Client: The target is Immunity protein 27 of a bacterial polymorphic toxin system: MNSNMIDHSEVEIAGRWIEADGKIRPDEACHRIEQLTEKHLTQIVNSPIGGDWEILYRDPSDGRYWEKTYPQGEMQGGGPPCLRAIDIAEARSKYDVAGS

The starting minibinder is: STQEEEDAAYRKAYARPLGKRFVRFLRENGPEDANEDEIREVFDQFVDKHLGLNWIKAMGYEVEDLFEAFKKVLAEQ

Modelled complex:
């Protein structure tokens, strides 16, 4: 799968940390999320509450909004990232996109 | 290796949200206008309470590199 593109049928990419031999490594989804947020998605705004832990992006290829969150935040160190498609109403409500 | 490079890039990127969490912890638990020695003391408390040295090592961080990354995040505030 091309790590710099998101298929239009995809709605969620959830990272996992892999623990083995005393090491914790990001899985392929973690890497893909980081590449997408760096090289493909356009960062719009951070959550006013969550900061760098809740970030809104937009996919320029199809206009969909995506949020990067850390749904297992209770894990030691904060847990792996998750990238989830959200509709514009949720984006406006949570991230104050249309101005304050 | 390519895998090692990707893992290192991930760790570098992940240090930023961790640094924001540390900055909040410092504001809530540290002195106003902390000097570097005081920042380091609060950093050590943050590590003990929220990360753990074993976790830092398991993730592939060096403690001193993490401290420097967190200071950069603090300076951006």
């Amino acid at each position: 799968m091309n790590s710099n593109m998101i298929d239009h049928s995809e709605v969620e990419i959830a990272g996992r940390w892999i623990e083995a031999d005393g090491k914790i490594r990001p899985d392929e989804a973690c890497h893909r999320i980081e590449q997408l947020t760096e090289k493909h998605l356009t960062q719009i705004v951070n959550s006013p509450i969550g900061g760098d832990w809740e970030i809104l992006y937009r996919d320029p290829s199809d206009g969909r909004y995506w949020e990067k969150t850390y749904p297992q935040g209770e894990m030691q160190g904060g847990g792996p990232p998750c990238l989830r498609a959200i509709d514009i109403a949720e984006a406006r409500s949570k991230y104050d996109v249309a101005g304050s | 290796s390519t895998q090692e490079e990707e893992d290192a890039a991930y760790r570098k990127a992940y240090a930023r949200p961790l640094g924001k969490r540390f900055v909040r912890f410092l504001r809530e638990n540290g002195p106003e206008d902390a000097n570097e020695d005081e920042i380091r003391e609060v950093f050590d408390q943050f590590v003990d309470k929220h990360l753990g040295l074993n976790w830092i090592k398991a993730m592939g961080y060096e403690v001193e590199d993490l401290f420097e990354a967190f200071k950069k995040v603090l300076a951006e505030q």

Consultant: All structures here, and all verdicts on whether binding rises, falls or holds, are computed rather than measured.

Client: The first trial makes Pro17Arg and Trp55Phe in the binder's first and third helices. Pro17 touches target Trp53. Trp55 lies against target Trp17, Gln76 and Gly77, hydrogen-bonding to Gln76's backbone.

Consultant: The pair ranks worse, so the start remains the parent sequence. Arg17 gains a salt bridge to target Glu34 but approaches the positive Lys68. Phe55 lacks tryptophan's ring NH and loses the Gln76 bond. Either could be responsible.

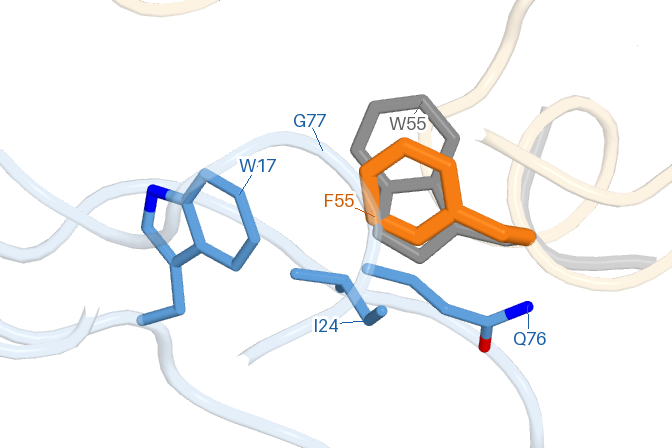
Trp55Phe beside target Trp17, Ile24, Gln76 and Gly77, with the old side chain gray, the new orange and target residues blue. Throughout, dashed lines are the polar contacts of just the one model drawn; some don't hold up in repeat predictions, and the text doesn't count them.

Client: What about Pro17Arg with Ala13Arg? Ala13 only grazes target Glu34.

Consultant: This is predicted to strengthen binding, and both substitutions enter the parent sequence. Arg13 forms a salt bridge with target Glu38, while Arg17 lies along target Trp53 and Tyr70, hydrogen-bonding to the latter. Longer side chains probably reach surface the small ones missed, though their shares cannot be separated.

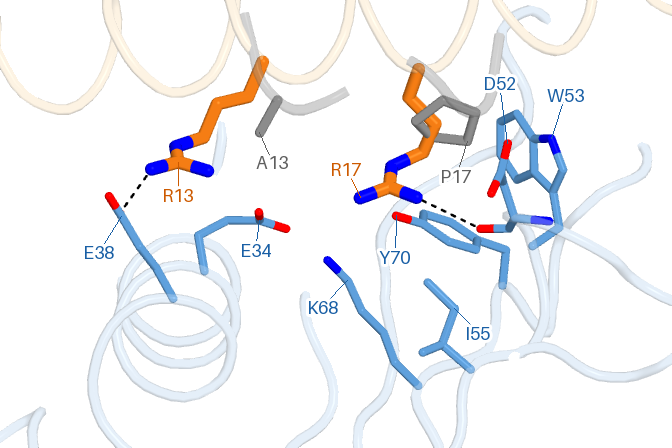
Pro17Arg and Ala13Arg with target Glu34, Glu38, Trp53, Lys68 and Tyr70.

Client: Next come Tyr14Val and Met59Leu. Tyr14 touches target Trp17 and bonds to the backbone of Gly77 and Gly79; Met59 meets target Ile24.

Consultant: They score far below the parent sequence. Val14 has no stable contact, and Leu59 only brushes Ile24. Both branched replacements seem too short to reach their partners.

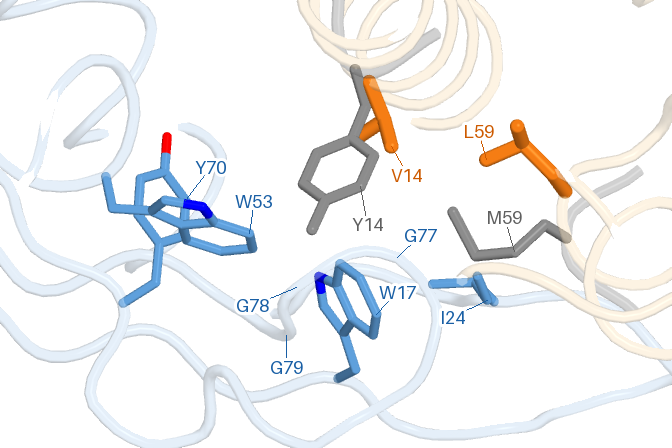
Tyr14Val and Met59Leu with target Trp17, Ile24, Gly77 and Gly79.

Client: And Asp7Lys with Tyr10Gln? Asp7 pairs with target Arg25 and bonds to His31. Tyr10 bonds to target Trp17 and rests against Pro26, Cys30 and Glu34.

Consultant: These are expected to hurt badly, and the binder has no reliable modelled placement. New contacts cannot be read, but a positive charge facing Arg25 and the loss of a well-seated ring are both plausible causes.

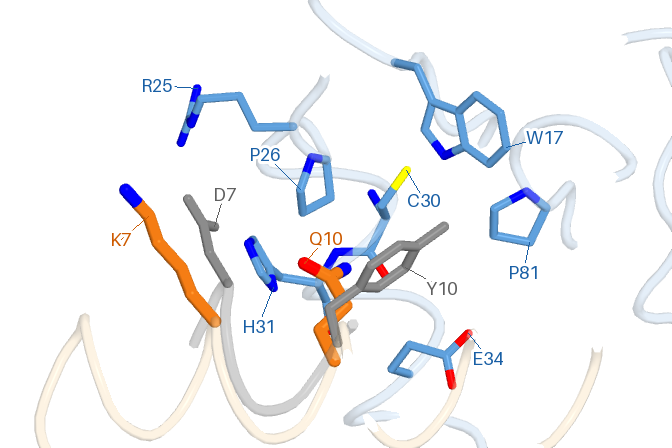
Tyr10Gln and Asp7Lys, laid onto the earlier design's pose, near target Trp17, Arg25, Pro26 and His31.

Client: Suppose Tyr14Phe accompanies Ala58Glu. Tyr14's hydroxyl faces the target's glycine loop; Ala58 touches target Lys23 and shares a backbone hydrogen bond with Ile24.

Consultant: The ranking is about level, and the parent sequence stays. Phe14 loses its hydrogen bonds but still meets target Trp17 and Gly77, suggesting the ring matters more than the hydroxyl. Glu58 keeps the backbone bond, despite nearing the target's negative Glu19.

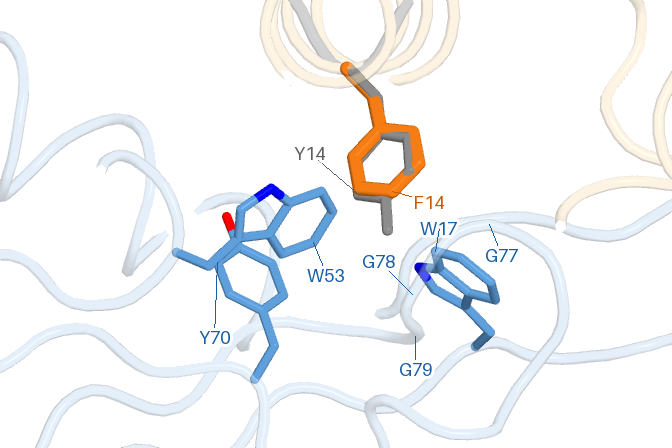
Tyr14Phe with target Trp17, Trp53, Gly77 and Gly79.

Client: How do Arg21Ser and Leu51His fare? Arg21 leans on target Trp53, and the backbone of Leu51, in the second helix, bonds to target Gln76.

Consultant: They are predicted to weaken binding sharply. Ser21 hydrogen-bonds to target Trp53 and Glu74, but His51 merely touches Gln76, and binder His50 loses its backbone bond to target Gly77. A looser hold on that loop may outweigh the new bonds.

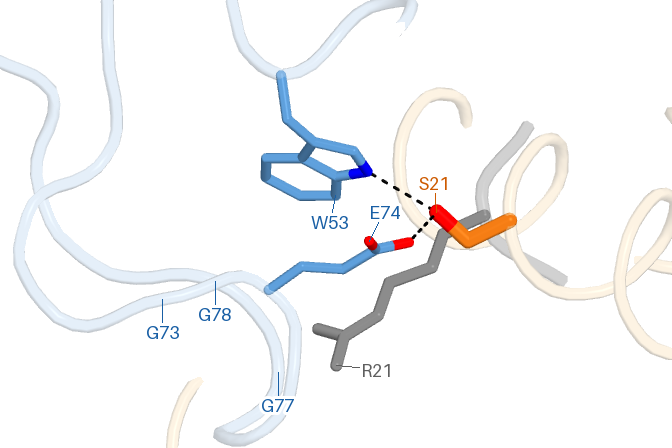
Arg21Ser with target Trp53, Gly73 and Glu74.

Client: Now take Tyr10Asp and His50Phe. Tyr10 sits among target Trp17, Pro26, Cys30 and Glu34; His50 holds target Gly77 backbone to backbone.

Consultant: This variant ranks far worse. Phe50 preserves the backbone bond. Asp10 touches target Pro26 and bonds to His31, but gives up the other partners, while binder Gln3 and Asp7 lose their His31 bonds. The missing ring is the likelier cause.

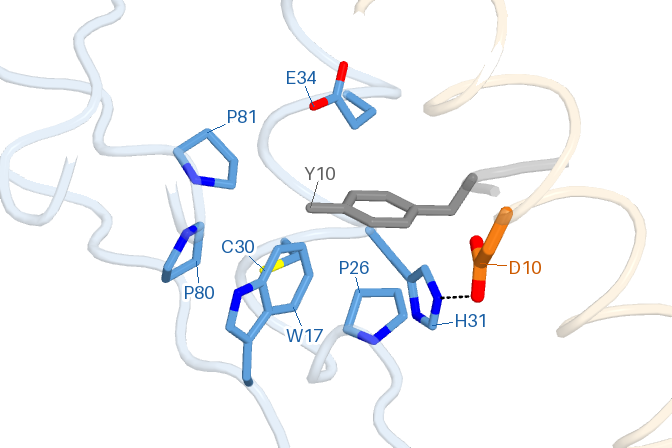
Tyr10Asp with target Trp17, Pro26, Cys30, His31 and Glu34.

Client: What of Glu6Arg with Trp55Phe? Glu6 touches target His31, and Trp55 still bonds to target Gln76.

Consultant: The combination scores below the parent sequence, although Arg6 gains a salt bridge to target Glu28. As in the first trial, Phe55 loses the Gln76 bond and binder Tyr14 loses its bond to target Gly79. That repetition casts suspicion on removing the tryptophan.

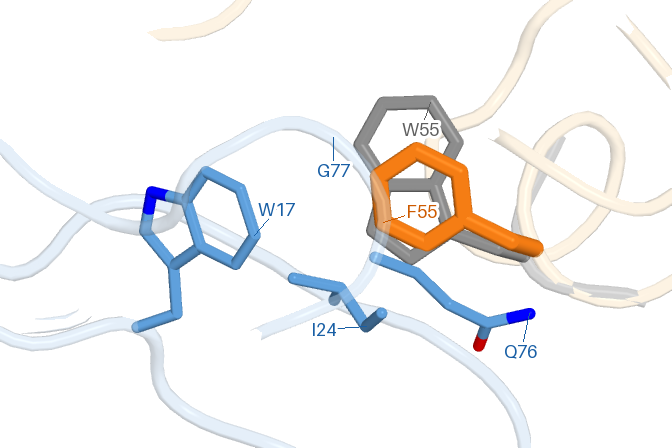
Trp55Phe with target Trp17, Ile24, Gln76 and Gly77.

Client: Consider Gln3Glu and Lys20Leu. Gln3 hydrogen-bonds to target His31; Lys20 touches target Asp52.

Consultant: Predicted binding is essentially unchanged, so neither is kept. Glu3 trades its bond for a salt bridge with target Arg25, and Leu20 still touches Asp52. Position 20 apparently needs no charge.

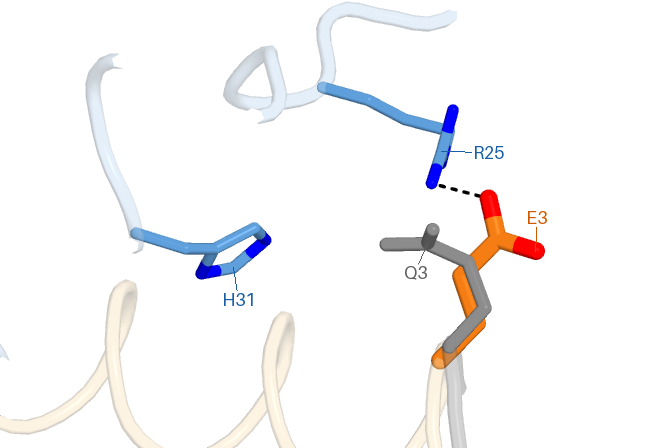
Gln3Glu with target Arg25 and His31.

Client: And Glu6Gln with Lys20Arg, where the old residues meet target His31 and Asp52 respectively?

Consultant: Again the variant ranks about the same and is set aside. Gln6 retains its contact and Arg20 forms a salt bridge with Asp52, while binder Gln3 loses its His31 bond. An ion pair may add little when water competes for both charges.

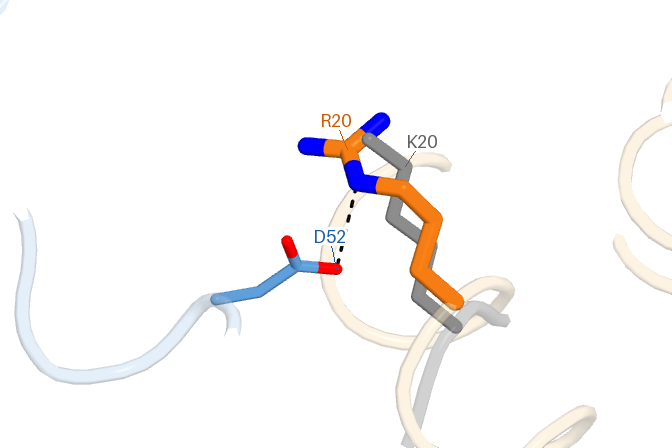
Lys20Arg beside target Asp52.

Client: The next trial combines Arg24Ile and Met59Tyr. Binder Arg24 skims target Ile49, and Met59 touches target Ile24.

Consultant: It scores level with the parent sequence, which stays. The new isoleucine makes no lasting contact. Tyr59 reaches target Trp17 as well as Ile24, but binder Tyr10 loses its bond to Trp17, so gains and losses may cancel.

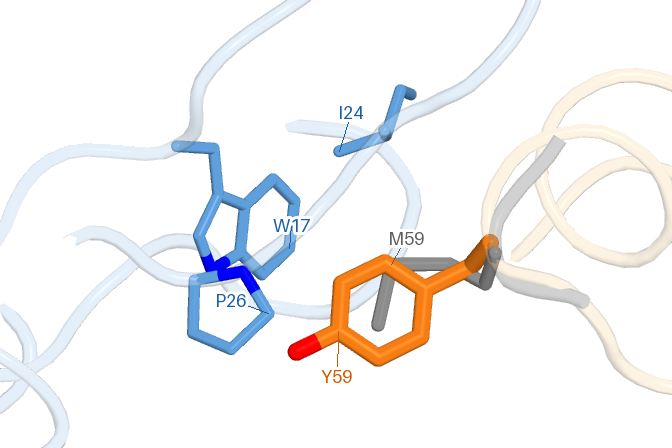
Met59Tyr with target Trp17, Ile24 and Pro26.

Client: What happens with Lys57Tyr and Ala58Trp? Lys57 has no regular partner; Ala58 sits against target Lys23 and Ile24.

Consultant: They are expected to hurt a great deal. Tyr57's backbone bonds to target Lys23, and Trp58 touches Gly22 and Ile24, keeping the backbone bond. The contacts don't explain the drop, though so much bulk may fit poorly beside this strand.

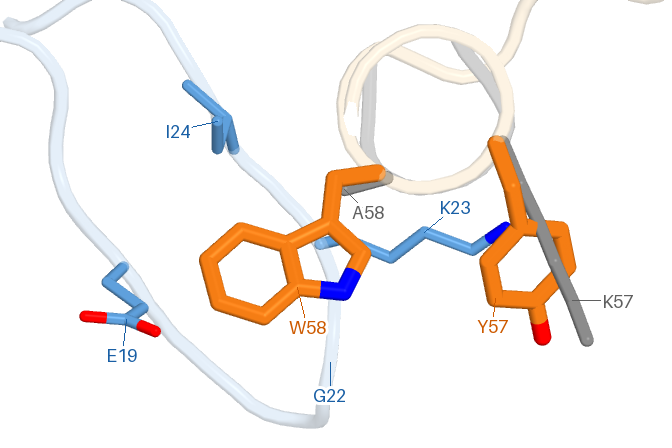
Ala58Trp and Lys57Tyr with target Glu19, Gly22, Lys23 and Ile24.

Client: How about Glu6Asp and Leu51Glu? Glu6 rests on target His31, and Leu51's backbone bonds to target Gln76.

Consultant: Binding is predicted to weaken greatly. Asp6 keeps its contact, but Glu51 hardly reaches Gln76, and binder His50 and Trp55 both lose their bonds to that loop. Leucine may help position its neighbours in a way a charged residue cannot.

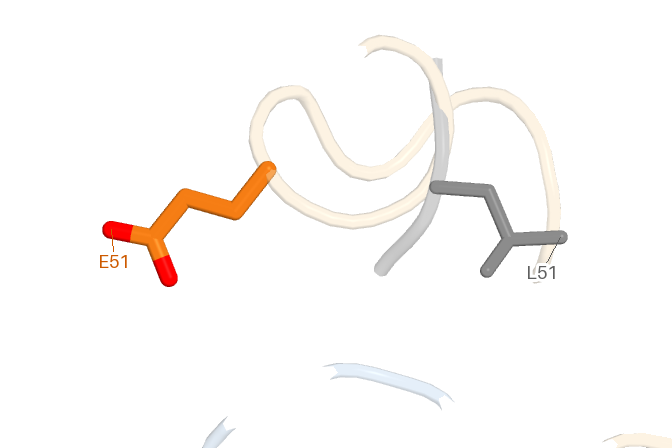
Leu51Glu, with the old binder laid onto the new pose and no target residue close enough to draw.

Client: Then there is Tyr14Phe with Leu51Tyr. The old residues bond to the same target loop, Tyr14 at Gly77 and Gly79, Leu51 at Gln76.

Consultant: This ranks far below the parent sequence. Phe14 keeps its ring contacts and Tyr51 its backbone bond, yet binder His50 again lets go of target Gly77. Since Tyr14Phe was tolerated earlier, replacing Leu51 is the stronger suspect.

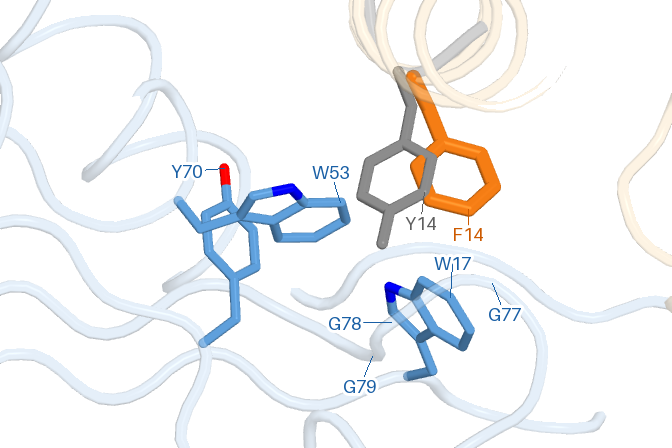
Tyr14Phe with target Trp17, Trp53, Gly77 and Gly79.

Client: What about Gln3Lys and Arg17Tyr? Gln3 bonds to target His31. Binder Arg17 lies along target Trp53 and Tyr70, near Lys68.

Consultant: They are expected neither to help nor to hurt, and are not kept. Lys3 pairs with target Glu28. Tyr17 covers the same aromatic residues, losing both the Tyr70 bond and the repulsion from Lys68. Reach may count for more than charge here.

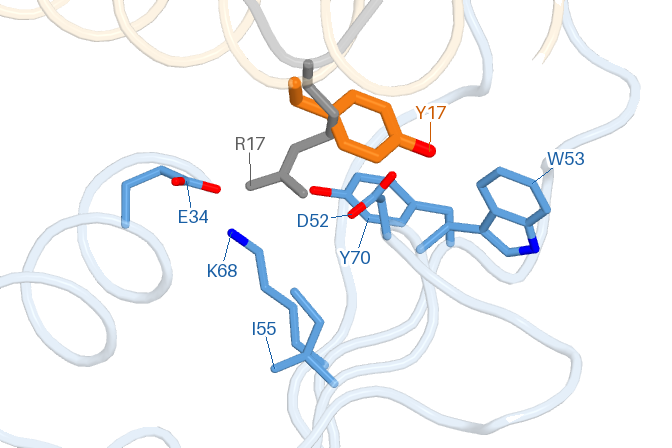
Arg17Tyr with target Trp53, Lys68 and Tyr70.

Client: And Arg17Val with Leu51His? Arg17 spans target Trp53 and Tyr70, while Leu51 holds target Gln76 through its backbone.

Consultant: The pair scores far lower. Val17 reaches only Trp53. His51 bonds to the backbone of target Gly77, but binder His50 loses its own bond there, as in every Leu51 replacement. That pattern implicates position 51, though the shorter valine may contribute.

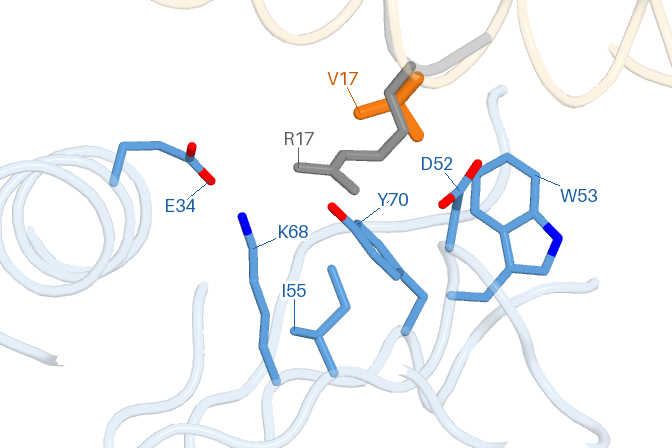
Arg17Val with target Trp53, Lys68 and Tyr70.

Client: Next are Ala8Glu and Met59Phe. Ala8 makes no consistent target contact, and Met59 touches target Ile24.

Consultant: Together they are predicted to strengthen binding, and both join the parent sequence. Glu8 also stays clear of the target, while Phe59 contacts target Trp17 and Ile24. A ring covering that hydrophobic patch is the likely gain, but tyrosine brought none with Arg24Ile, and an indirect effect of Glu8 remains possible.

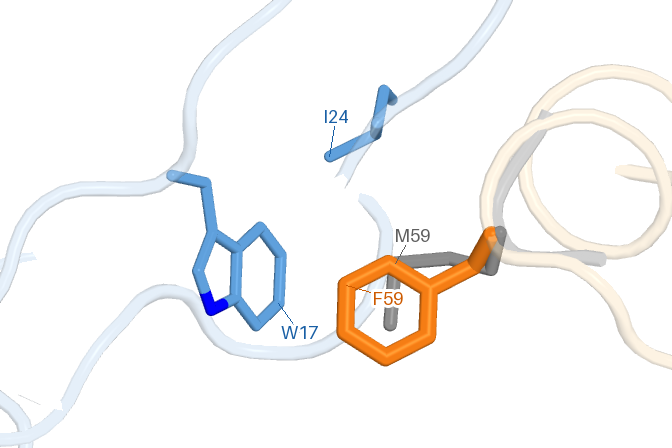
Met59Phe with target Trp17 and Ile24.

Client: What do Glu6Leu and Leu18His do? Glu6 touches target His31, and Leu18 lies against target Trp53.

Consultant: They rank much worse. Leu6 keeps its contact, and His18 keeps Trp53 while bonding to the backbone of target Gly77. Binder Gln3 and Asp7 lose some contact with target Arg25. A polar ring may suit the Trp53 surface poorly, but the contacts don't settle the cause.

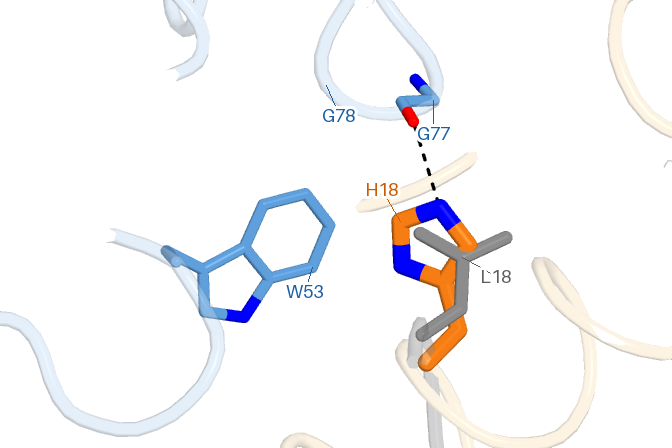
Leu18His with target Trp53, Gly77 and Gly78.

Client: Which design is best overall?

Consultant: The one carrying Ala8Glu, Ala13Arg, Pro17Arg and Met59Phe, which ranks above the start and has a confidently predicted interface: STQEEEDEAYRKRYARRLGKRFVRFLRENGPEDANEDEIREVFDQFVDKHLGLNWIKAFGYEVEDLFEAFKKVLAEQ

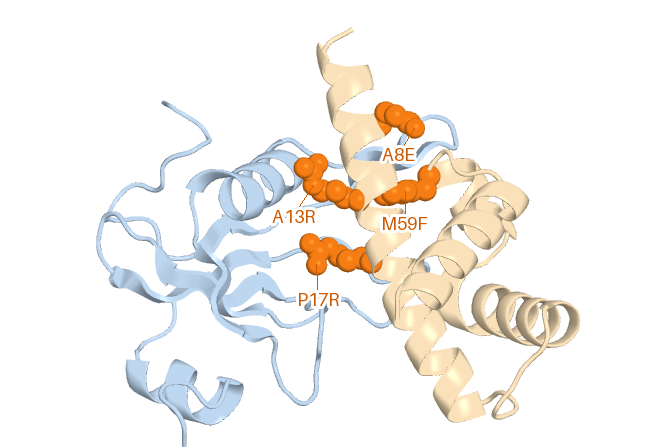
The final complex, with the target pale blue, the binder pale orange and side chains that differ from the start as orange spheres.

Client: So what does this target want from a binder?

Consultant: The predictions favor aromatic side chains around target Trp17 and its neighbours: binder Tyr10, a ring at 14, Trp55 and Phe59. They favor keeping Leu51, which appears to support the backbone bonds to target Gln76 and Gly77. Along the first helix, they favor Asp7 facing target Arg25, Arg13 facing Glu38, a long or aromatic residue at 17 across Trp53 and Tyr70, and Leu18 and Arg21 against Trp53. Binder positions 3 and 20 accept varied chemistry, and new salt bridges there bring no evident gain.

Because substitutions came in pairs, individual blame is inferred. Still, the predictions argue against shrinking the rings at 10, 14 or 55, replacing Leu51, reversing the charge at 7, putting histidine at 18, or placing large aromatics at both 57 and 58.